# A nanobody against a putative quinol monooxygenase

## The starting interface

The starting design was a nanobody modelled with all three CDR loops against a putative quinol monooxygenase from Actinomycetes. All structures and binding changes described here came from computation, with nothing measured at the bench. Residues are numbered sequentially along each chain, without an antibody numbering scheme.

Target sequence: MSNNTDVVVVATLIPRAGKEAALEEALRAAVRGAHQEHGCRRYALHRTIRGGEGLVVIEHWDSADALAAHGKGEPFTSLAAQFEDLLAEPLRATVLASLPEGDPTLGRL

Starting nanobody: QVQLVESGGGLVQPGRSLRLSCAASGYGPFEFGKAWYRQAPGKQRELVASIVFEYATMYADSVKGRFTISRDNGKNTVYLQMNSLKPEDTAVYYCNVNTPDYWGQGTQVTVSS

Here is the predicted structure of the unmutated complex.
């Protein structure tokens, strides 16, 4: 019954002109930190190659509580302290509930 | 769906303060952040302030040190405290939720002698 409490986040970060490398480095540090946090199932950095722009983090957390704890944890707070310097616009994020279907591996993250 | 209702706008003299409120309601997934934007006549809409996780803030250079964005603990309300208002702050102020991207109807702020 509680297997449907996990949450997925798709976060998009748009760097200021000339700040892409700095943003990528800040995000790589956040990735390494997030992997040590309780309840982290996935925290994976991506570059947009078409259909958008910026860097994208795809996250998977055991629960909404785990995501909330991440928001107060050092990996995110250290990253967020750099947002005004690095981002052209506010962090954009979509929080998703899983709708598993079919193969238990292929039909969910 | 999310509904956003702004309030707190008005006509004030330069140097005075206003506090804007944005109440969000509706069902939906957990959301990360809220923002205030503003649009003056004939100008493009611009970011004023944003907040993620109740503390991670960004401000436009033109309002930094004068405006403060904050959230009410345990409520779905975000505030914009606007101090030391100037005529160039005159605009319609919009509340925005960037997950998903929802906008309020706006509240007019007019700063004039």
């Amino acid at each position: 019954m509680s297997n449907n409490t996990d949450v997925v986040v798709v976060a998009t970060l748009i760097p200021r002109a000339g700040k892409e490398a700095a943003l990528e480095e800040a995000l790589r540090a956040a990735v390494r930190g997030a992997h040590q946090e309780h309840g982290c199932r996935r925290y994976a950095l991506h570059r947009t190659i078409r259909g958008g722009e910026g860097l994208v983090v795809i996250e998977h957390w055991d629960s909404a509580d785990a995501l909330a704890a991440h928001g107060k944890g050092e990996p995110f707070t250290s990253l967020a302290a750099q947002f005004e310097d690095l981002l052209a616009e506010p962090l954009r994020a979509t929080v998703l509930a899983s709708l598993p279907e079919g193969d238990p591996t292929l039909g969910r993250l | 769906q999310v509904q956003l209702v702004e309030s707190g706008g008005g006509l004030v003299q330069p140097g005075r303060s206003l506090r804007l409120s944005c109440a969000a309601s509706g069902y939906g997934p957990f959301e990360f952040g809220k923002a205030w934007y503003r649009q003056a006549p004939g100008k493009q809409r611009e970011l004023v302030a944003s907040i993620v996780f109740e503390y991670a803030t960004m401000y436009a250079d033109s309002v930094k040190g004068r405006f403060t964005i904050s959230r009410d603990n345990g409520k779905n309300t975000v505030y914009l405290q606007m101090n030391s208002l100037k005529p160039e702050d005159t605009a319609v102020y919009y509340c925005n939720v960037n997950t998903p991207d929802y906008w309020g109807q706006g509240t007019q702020v007019t700063v004039s002698s």

In CDR1, F30 and F32 covered a hydrophobic patch formed by the target's V9, L67, A93 and V95. CDR2 lay against the helical surface around target G71, F76 and F83, while framework K64 formed a salt bridge with target E84. CDR3 followed the target's stretch from L91 to T94, hydrogen bonding to its backbone and pairing binder D101 with target R92.

## CDR2 and the target's helices

Mutant 1 changed F to W at position 53, where the phenylalanine had rested on target G71 and F76. Predicted affinity increased. The tryptophan kept both contacts and reached target A68, although binder F30 lost touch with target V95. Glycine and alanine leave room on a helix surface, which the larger ring probably filled. This mutant became the current lead.

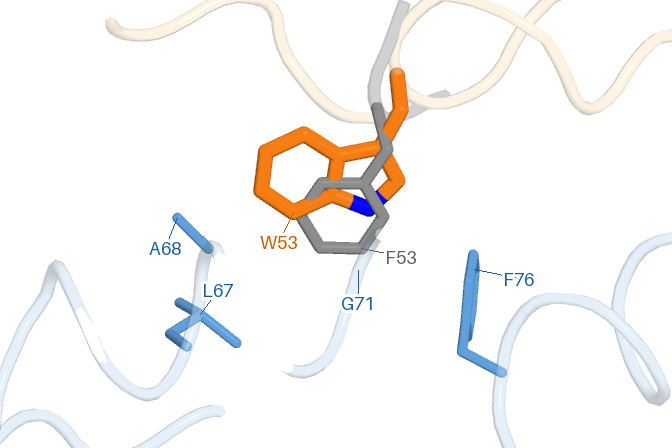
F to W at position 53, with the old side chain in gray, the new one in orange, and target L67, A68, G71 and F76 in blue. Each close-up shows one of several predicted models, with close polar atoms joined by dashes; the text follows the consensus of the predictions, so the two can differ.

Mutant 2 substituted M to Q at position 58. The methionine had nestled among target F83, E84, L87 and E89. The change was predicted to diminish binding sharply, and no reliable binding pose emerged. Glutamine is about as long as methionine, so the likely problem was placing a polar amide against the nonpolar F83 and L87. The lead was kept.

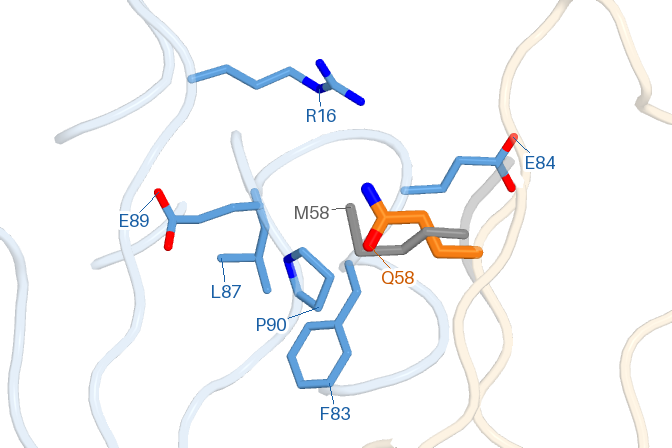
M to Q at position 58, with target F83, E84, L87 and E89.

Mutant 3 combined V to I at position 52, Y to D at position 55 and A to V at position 56. V52 had contacted target F76 and L91, and A56 had only grazed A80. Y55 had lain on target F76 and T77 and hydrogen bonded to the G71 backbone. The combination was inferior by the score and was dropped. I52 added target F83 and V56 settled on A80, but D55 found no lasting partner, and binder N98 lost a backbone hydrogen bond to target R92. Losing the ring at 55 may have outweighed the added packing, though the substitutions were not tested separately.

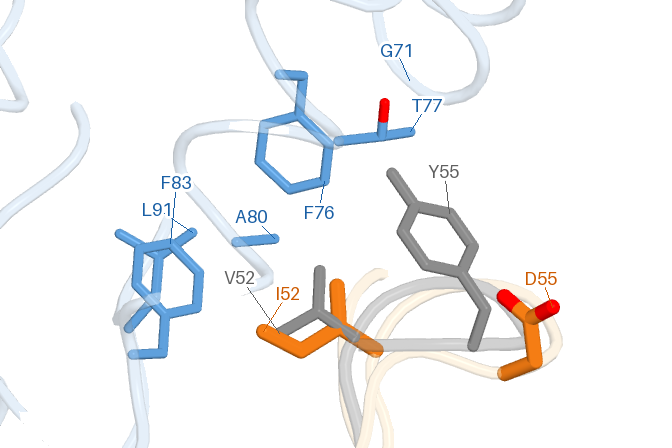
V to I at position 52 and Y to D at position 55, with target G71, F76, T77, F83 and L91.

## Around the target's loop and strand

Mutant 4 changed G to Y at position 33, a CDR1 residue that just brushed target L91. This was predicted to destabilize the complex severely, and the nanobody could not be placed with confidence. There may have been no room for a ring, or the loop may have needed a backbone shape that glycine permits. Glycine stayed.

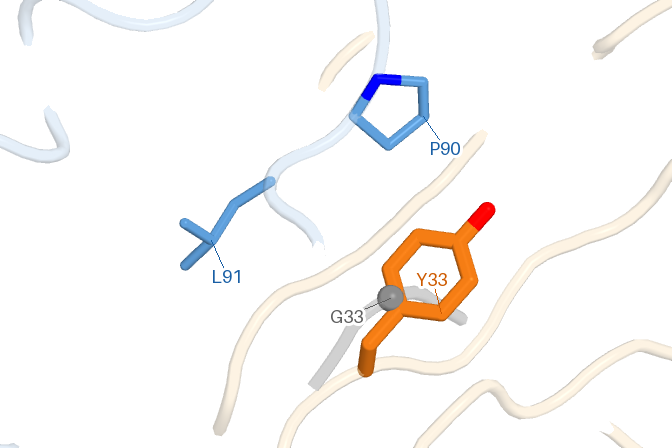
G to Y at position 33, with target P90 and L91.

In mutant 5 the substitution was T to R at position 99. The threonine had sat against target A93 and T94, hydrogen bonding to the A93 backbone. Predicted affinity fell steeply, with no dependable pose, so the lead stood. A long, charged side chain probably fitted poorly so close to the strand, and nearby target R92 may have repelled it.

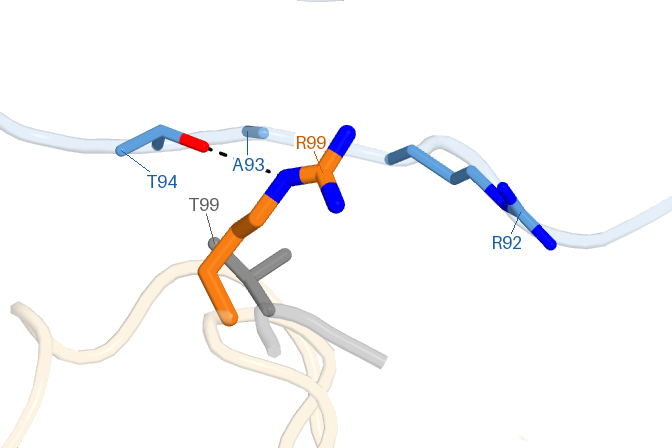
T to R at position 99, with target R92, A93 and T94.

Mutant 6 paired G to Y at position 33, beside target L91, with M to Q at position 58, in the site lined by F83 and L87. The pair was expected to hurt greatly and was discarded. The pose was again uncertain, consistent with neither substitution making up for the other.

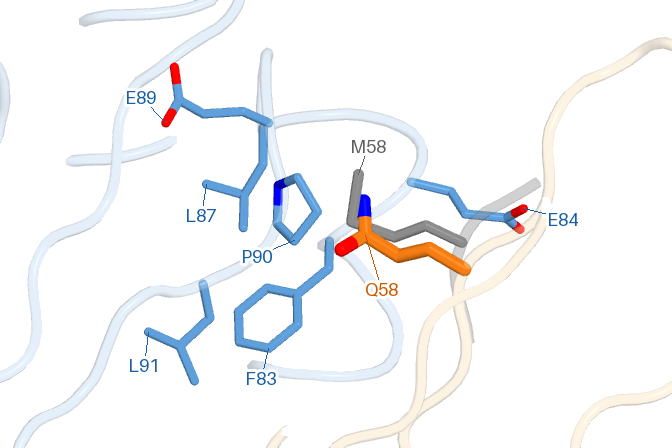
M to Q at position 58, with target F83, E84, L87 and E89.

Mutant 7 carried S to T at position 50, Y to K at position 59 and N to D at position 98. S50 had touched target P90, and Y59 had lightly met E84. N98 had leaned on target R92 and formed hydrogen bonds with it and with the L91 backbone. This mutant was far inferior by the score, gave no trustworthy pose and was set aside. Unlike asparagine, an aspartate side chain cannot donate a hydrogen bond to a backbone carbonyl, which may have mattered, but the other two substitutions could share the blame.

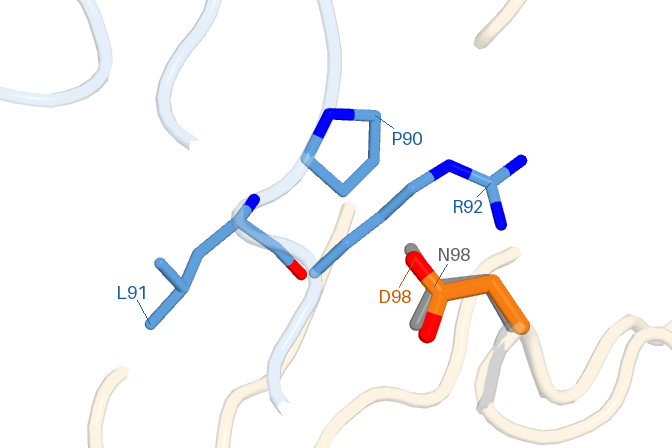
N to D at position 98, with the mutant overlaid on the earlier design's pose beside target P90, L91 and R92.

Mutant 8 brought together S to Y at position 50, Y to F at position 55 and T to N at position 99. The old residues had contacted target P90, the G71, F76 and T77 surface, and A93 and T94, respectively. Together the changes were predicted to boost binding, and all three entered the current lead.

Y50 covered target P90 and L91 and hydrogen bonded to the L91 backbone, while F55 retained only T77 and N99 skimmed R92 and A93. Elsewhere, binder F30 gained target V7 and V95, V52 traded L91 for F83, and the salt bridge from D101 to target R92 disappeared. Tyrosine, with a ring for packing and a hydroxyl for bonding, was a plausible source of the gain, but its effect was not isolated.

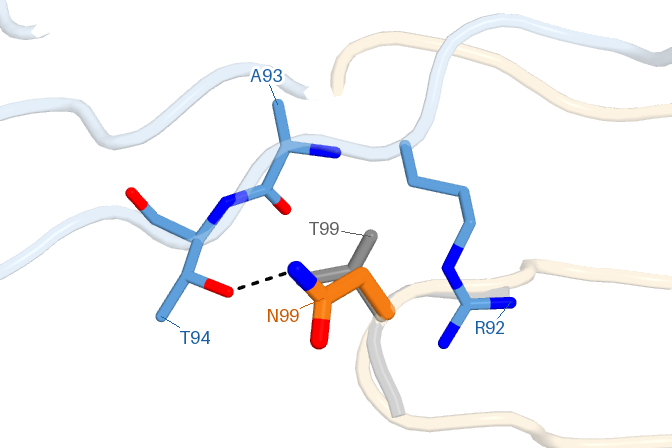
T to N at position 99, with target R92, A93 and T94.

Mutant 9 tried G to Y at position 33 in this new background, where the glycine had no persistent target contact. Predicted affinity again decreased drastically, no credible pose was found, and the substitution was rejected. The repeat suggested that a residue can matter through the space or flexibility it provides, even without touching the target.

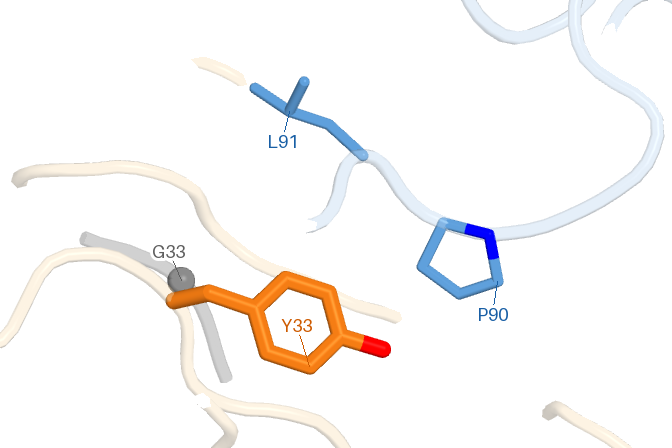
G to Y at position 33 in the updated lead, with target P90 and L91.

Mutant 10 changed N to D at position 99, where the asparagine had made only glancing contact with target R92 and A93. A large loss of binding was predicted, and the asparagine was retained. D99 formed no stable contact, even with R92 close by. Farther away, binder V52 and M58 both lost target F83, and M58 also lost L87. Since arginine had fared badly too, this position seemed to disfavor either charge, perhaps because a charge is costly to shield from water there.

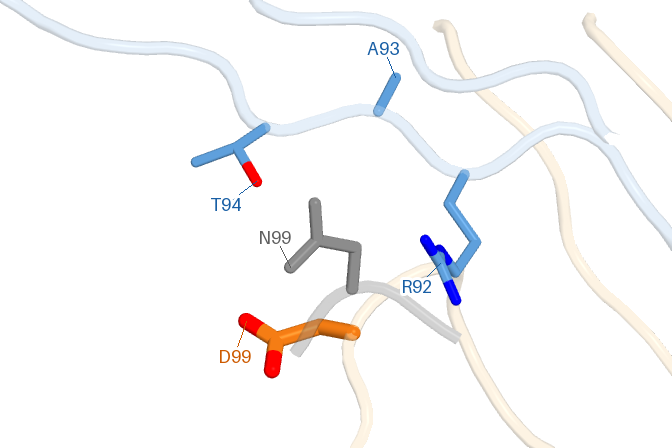
N to D at position 99, with target R92, A93 and T94.

## CDR1 and the hydrophobic patch

Mutant 11 combined G to D at position 28 with F to M at position 32. G28 had stood clear of the target, whereas F32 had covered V9, L67, A93 and V95. The pair was predicted to stabilize the complex and was carried forward. D28 also made no lasting contact, and M32 kept all of the phenylalanine's partners except V95. Flexible methionine may have fitted the patch more comfortably, but the contacts did not explain the gain or show which substitution produced it.

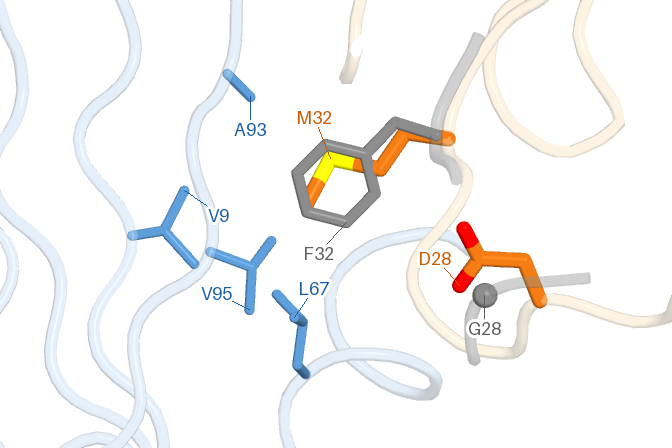
F to M at position 32 and G to D at position 28, with target V9, L67, A93 and V95.

## The F76 and F83 surface and the neighboring strand

Mutant 12 made the substitutions Y to R at position 50 and V to L at position 52. Y50 had lain over target P90 and L91, and V52 against F76 and F83. By the score the mutant was greatly inferior, and its pose was unresolved. Arginine would have brought charge to a nonpolar surface, and leucine's different branching may have crowded the phenylalanines. Neither was adopted.

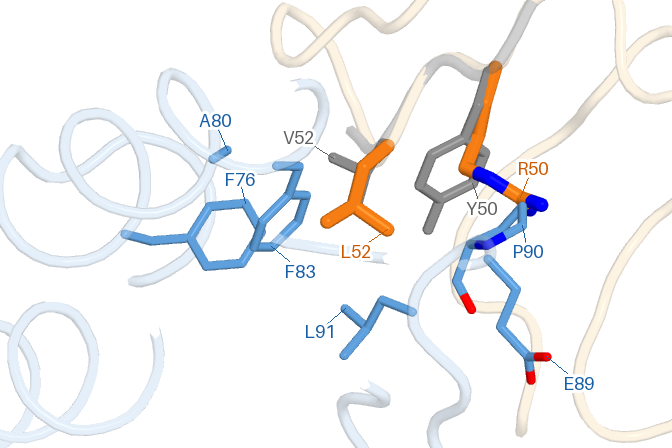
V to L at position 52 and Y to R at position 50, with the mutant overlaid on the earlier design's pose beside target F76, F83, P90 and L91.

Mutant 13 changed V to D at position 52, next to target F76 and F83, and N to D at position 99, which in the current lead hydrogen bonded to the target's A93 backbone. These substitutions were expected to hurt badly, and no convincing pose remained. A carboxylate is a poor partner for two phenylalanines, but D99 had already been damaging alone, so the cost of D52 could not be judged. The lead was unchanged.

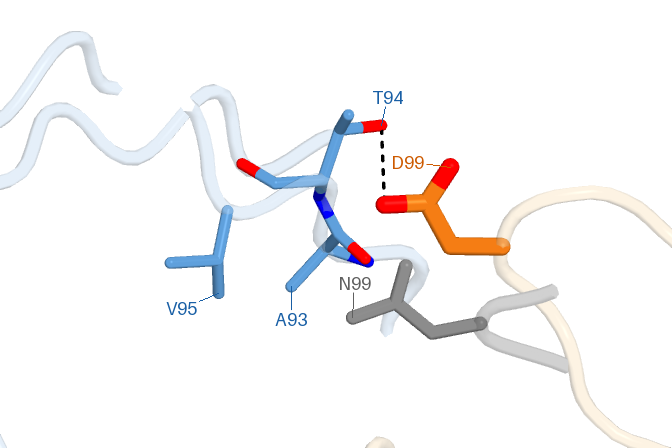
N to D at position 99, with target A93, T94 and V95.

Mutant 14 substituted P to Q at position 100, a CDR3 site with no consistent target contact. Predicted affinity rose, making this the current lead. Q100 hydrogen bonded to target T94 and the A93 backbone, and binder N98 gained a backbone-to-backbone hydrogen bond with A93. Binder Y37 reached target P90 and Y50 shifted its packing from L91 to F83, while T57 lost a backbone bond to E84. Proline restricts the chain and has no hydrogen bond donor, so glutamine probably let CDR3 pair more closely with the strand.

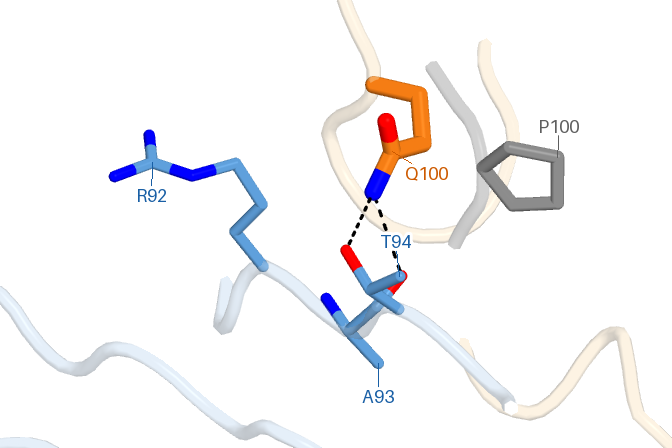
P to Q at position 100, with the old binder overlaid on the new pose beside target R92, A93 and T94.

## Aromatic residues of CDR1 and CDR2

Mutant 15 carried F to I at position 30, Y to L at position 50 and Y to M at position 59. F30 had covered target V7, A64 and V95. Y50 had rested on target F83 and P90 and bonded to the L91 backbone, while Y59 had bonded through its own backbone to E84. The set was predicted to diminish binding drastically, yielded no secure pose and was not kept. All three replacements were hydrophobic, which suggested that ring shape or the Y50 hydroxyl mattered as well, though no single cause could be assigned.

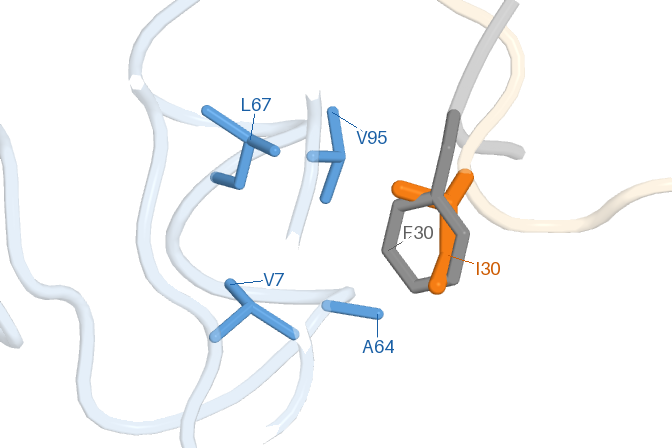
F to I at position 30, with target V7, A64, L67 and V95.

Mutant 16 combined F to W at position 55, where the ring touched target T77, with Y to E at position 59, whose backbone bonded to target E84. Predicted affinity decreased markedly, and the lead was retained. W55 still reached only T77, E59 lost the hydrogen bond and scarcely met E84, and binder W53 lost a contact with target L67. Repulsion between the two glutamates was one possible cause, and the extra bulk at 55 another.

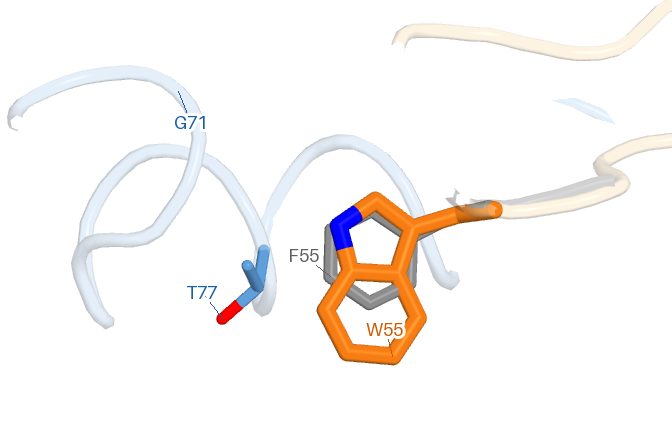
F to W at position 55, with target G71 and T77.

## What the target wants from a binder

The best design overall was mutant 14, far superior to the start by the score and with a confidently modelled interface. It carried D28, M32, Y50, W53, F55, N99 and Q100.

Final nanobody: QVQLVESGGGLVQPGRSLRLSCAASGYDPFEMGKAWYRQAPGKQRELVAYIVWEFATMYADSVKGRFTISRDNGKNTVYLQMNSLKPEDTAVYYCNVNNQDYWGQGTQVTVSS

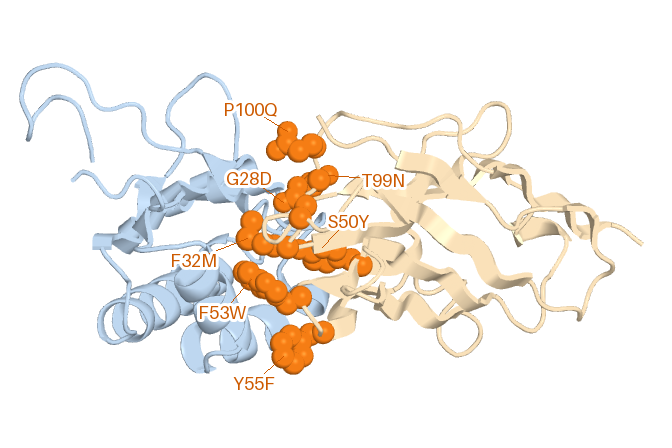
The whole final complex, with the target in pale blue, the binder in pale orange and the side chains that differ from the start as orange spheres.

The predictions favored broad nonpolar packing on the target's helices and adjoining loop. Single substitutions supported tryptophan at binder position 53, over target L67, G71 and F76, and methionine at 58, against F83 and L87. Less directly, the combined mutants favored F30 and M32 on the hydrophobic patch, V52 against the two phenylalanines, F55 on T77, and Y50 packing on P90 while bonding to the L91 backbone.

Along the target's stretch from E89 to T94, the predictions favored neutral hydrogen-bonding residues: N98, N99 and especially Q100. Binder Y59 and K64 held target E84 in the final model, whereas the starting salt bridge to R92 appeared dispensable.

The clearest things to avoid, by these predictions, were a bulky ring in place of G33, a polar amide at 58 and either charge at 99. Charged residues at 50, 52, 55, 59 and 98 also accompanied predicted losses, but only in combination with other substitutions, so those warnings were less certain.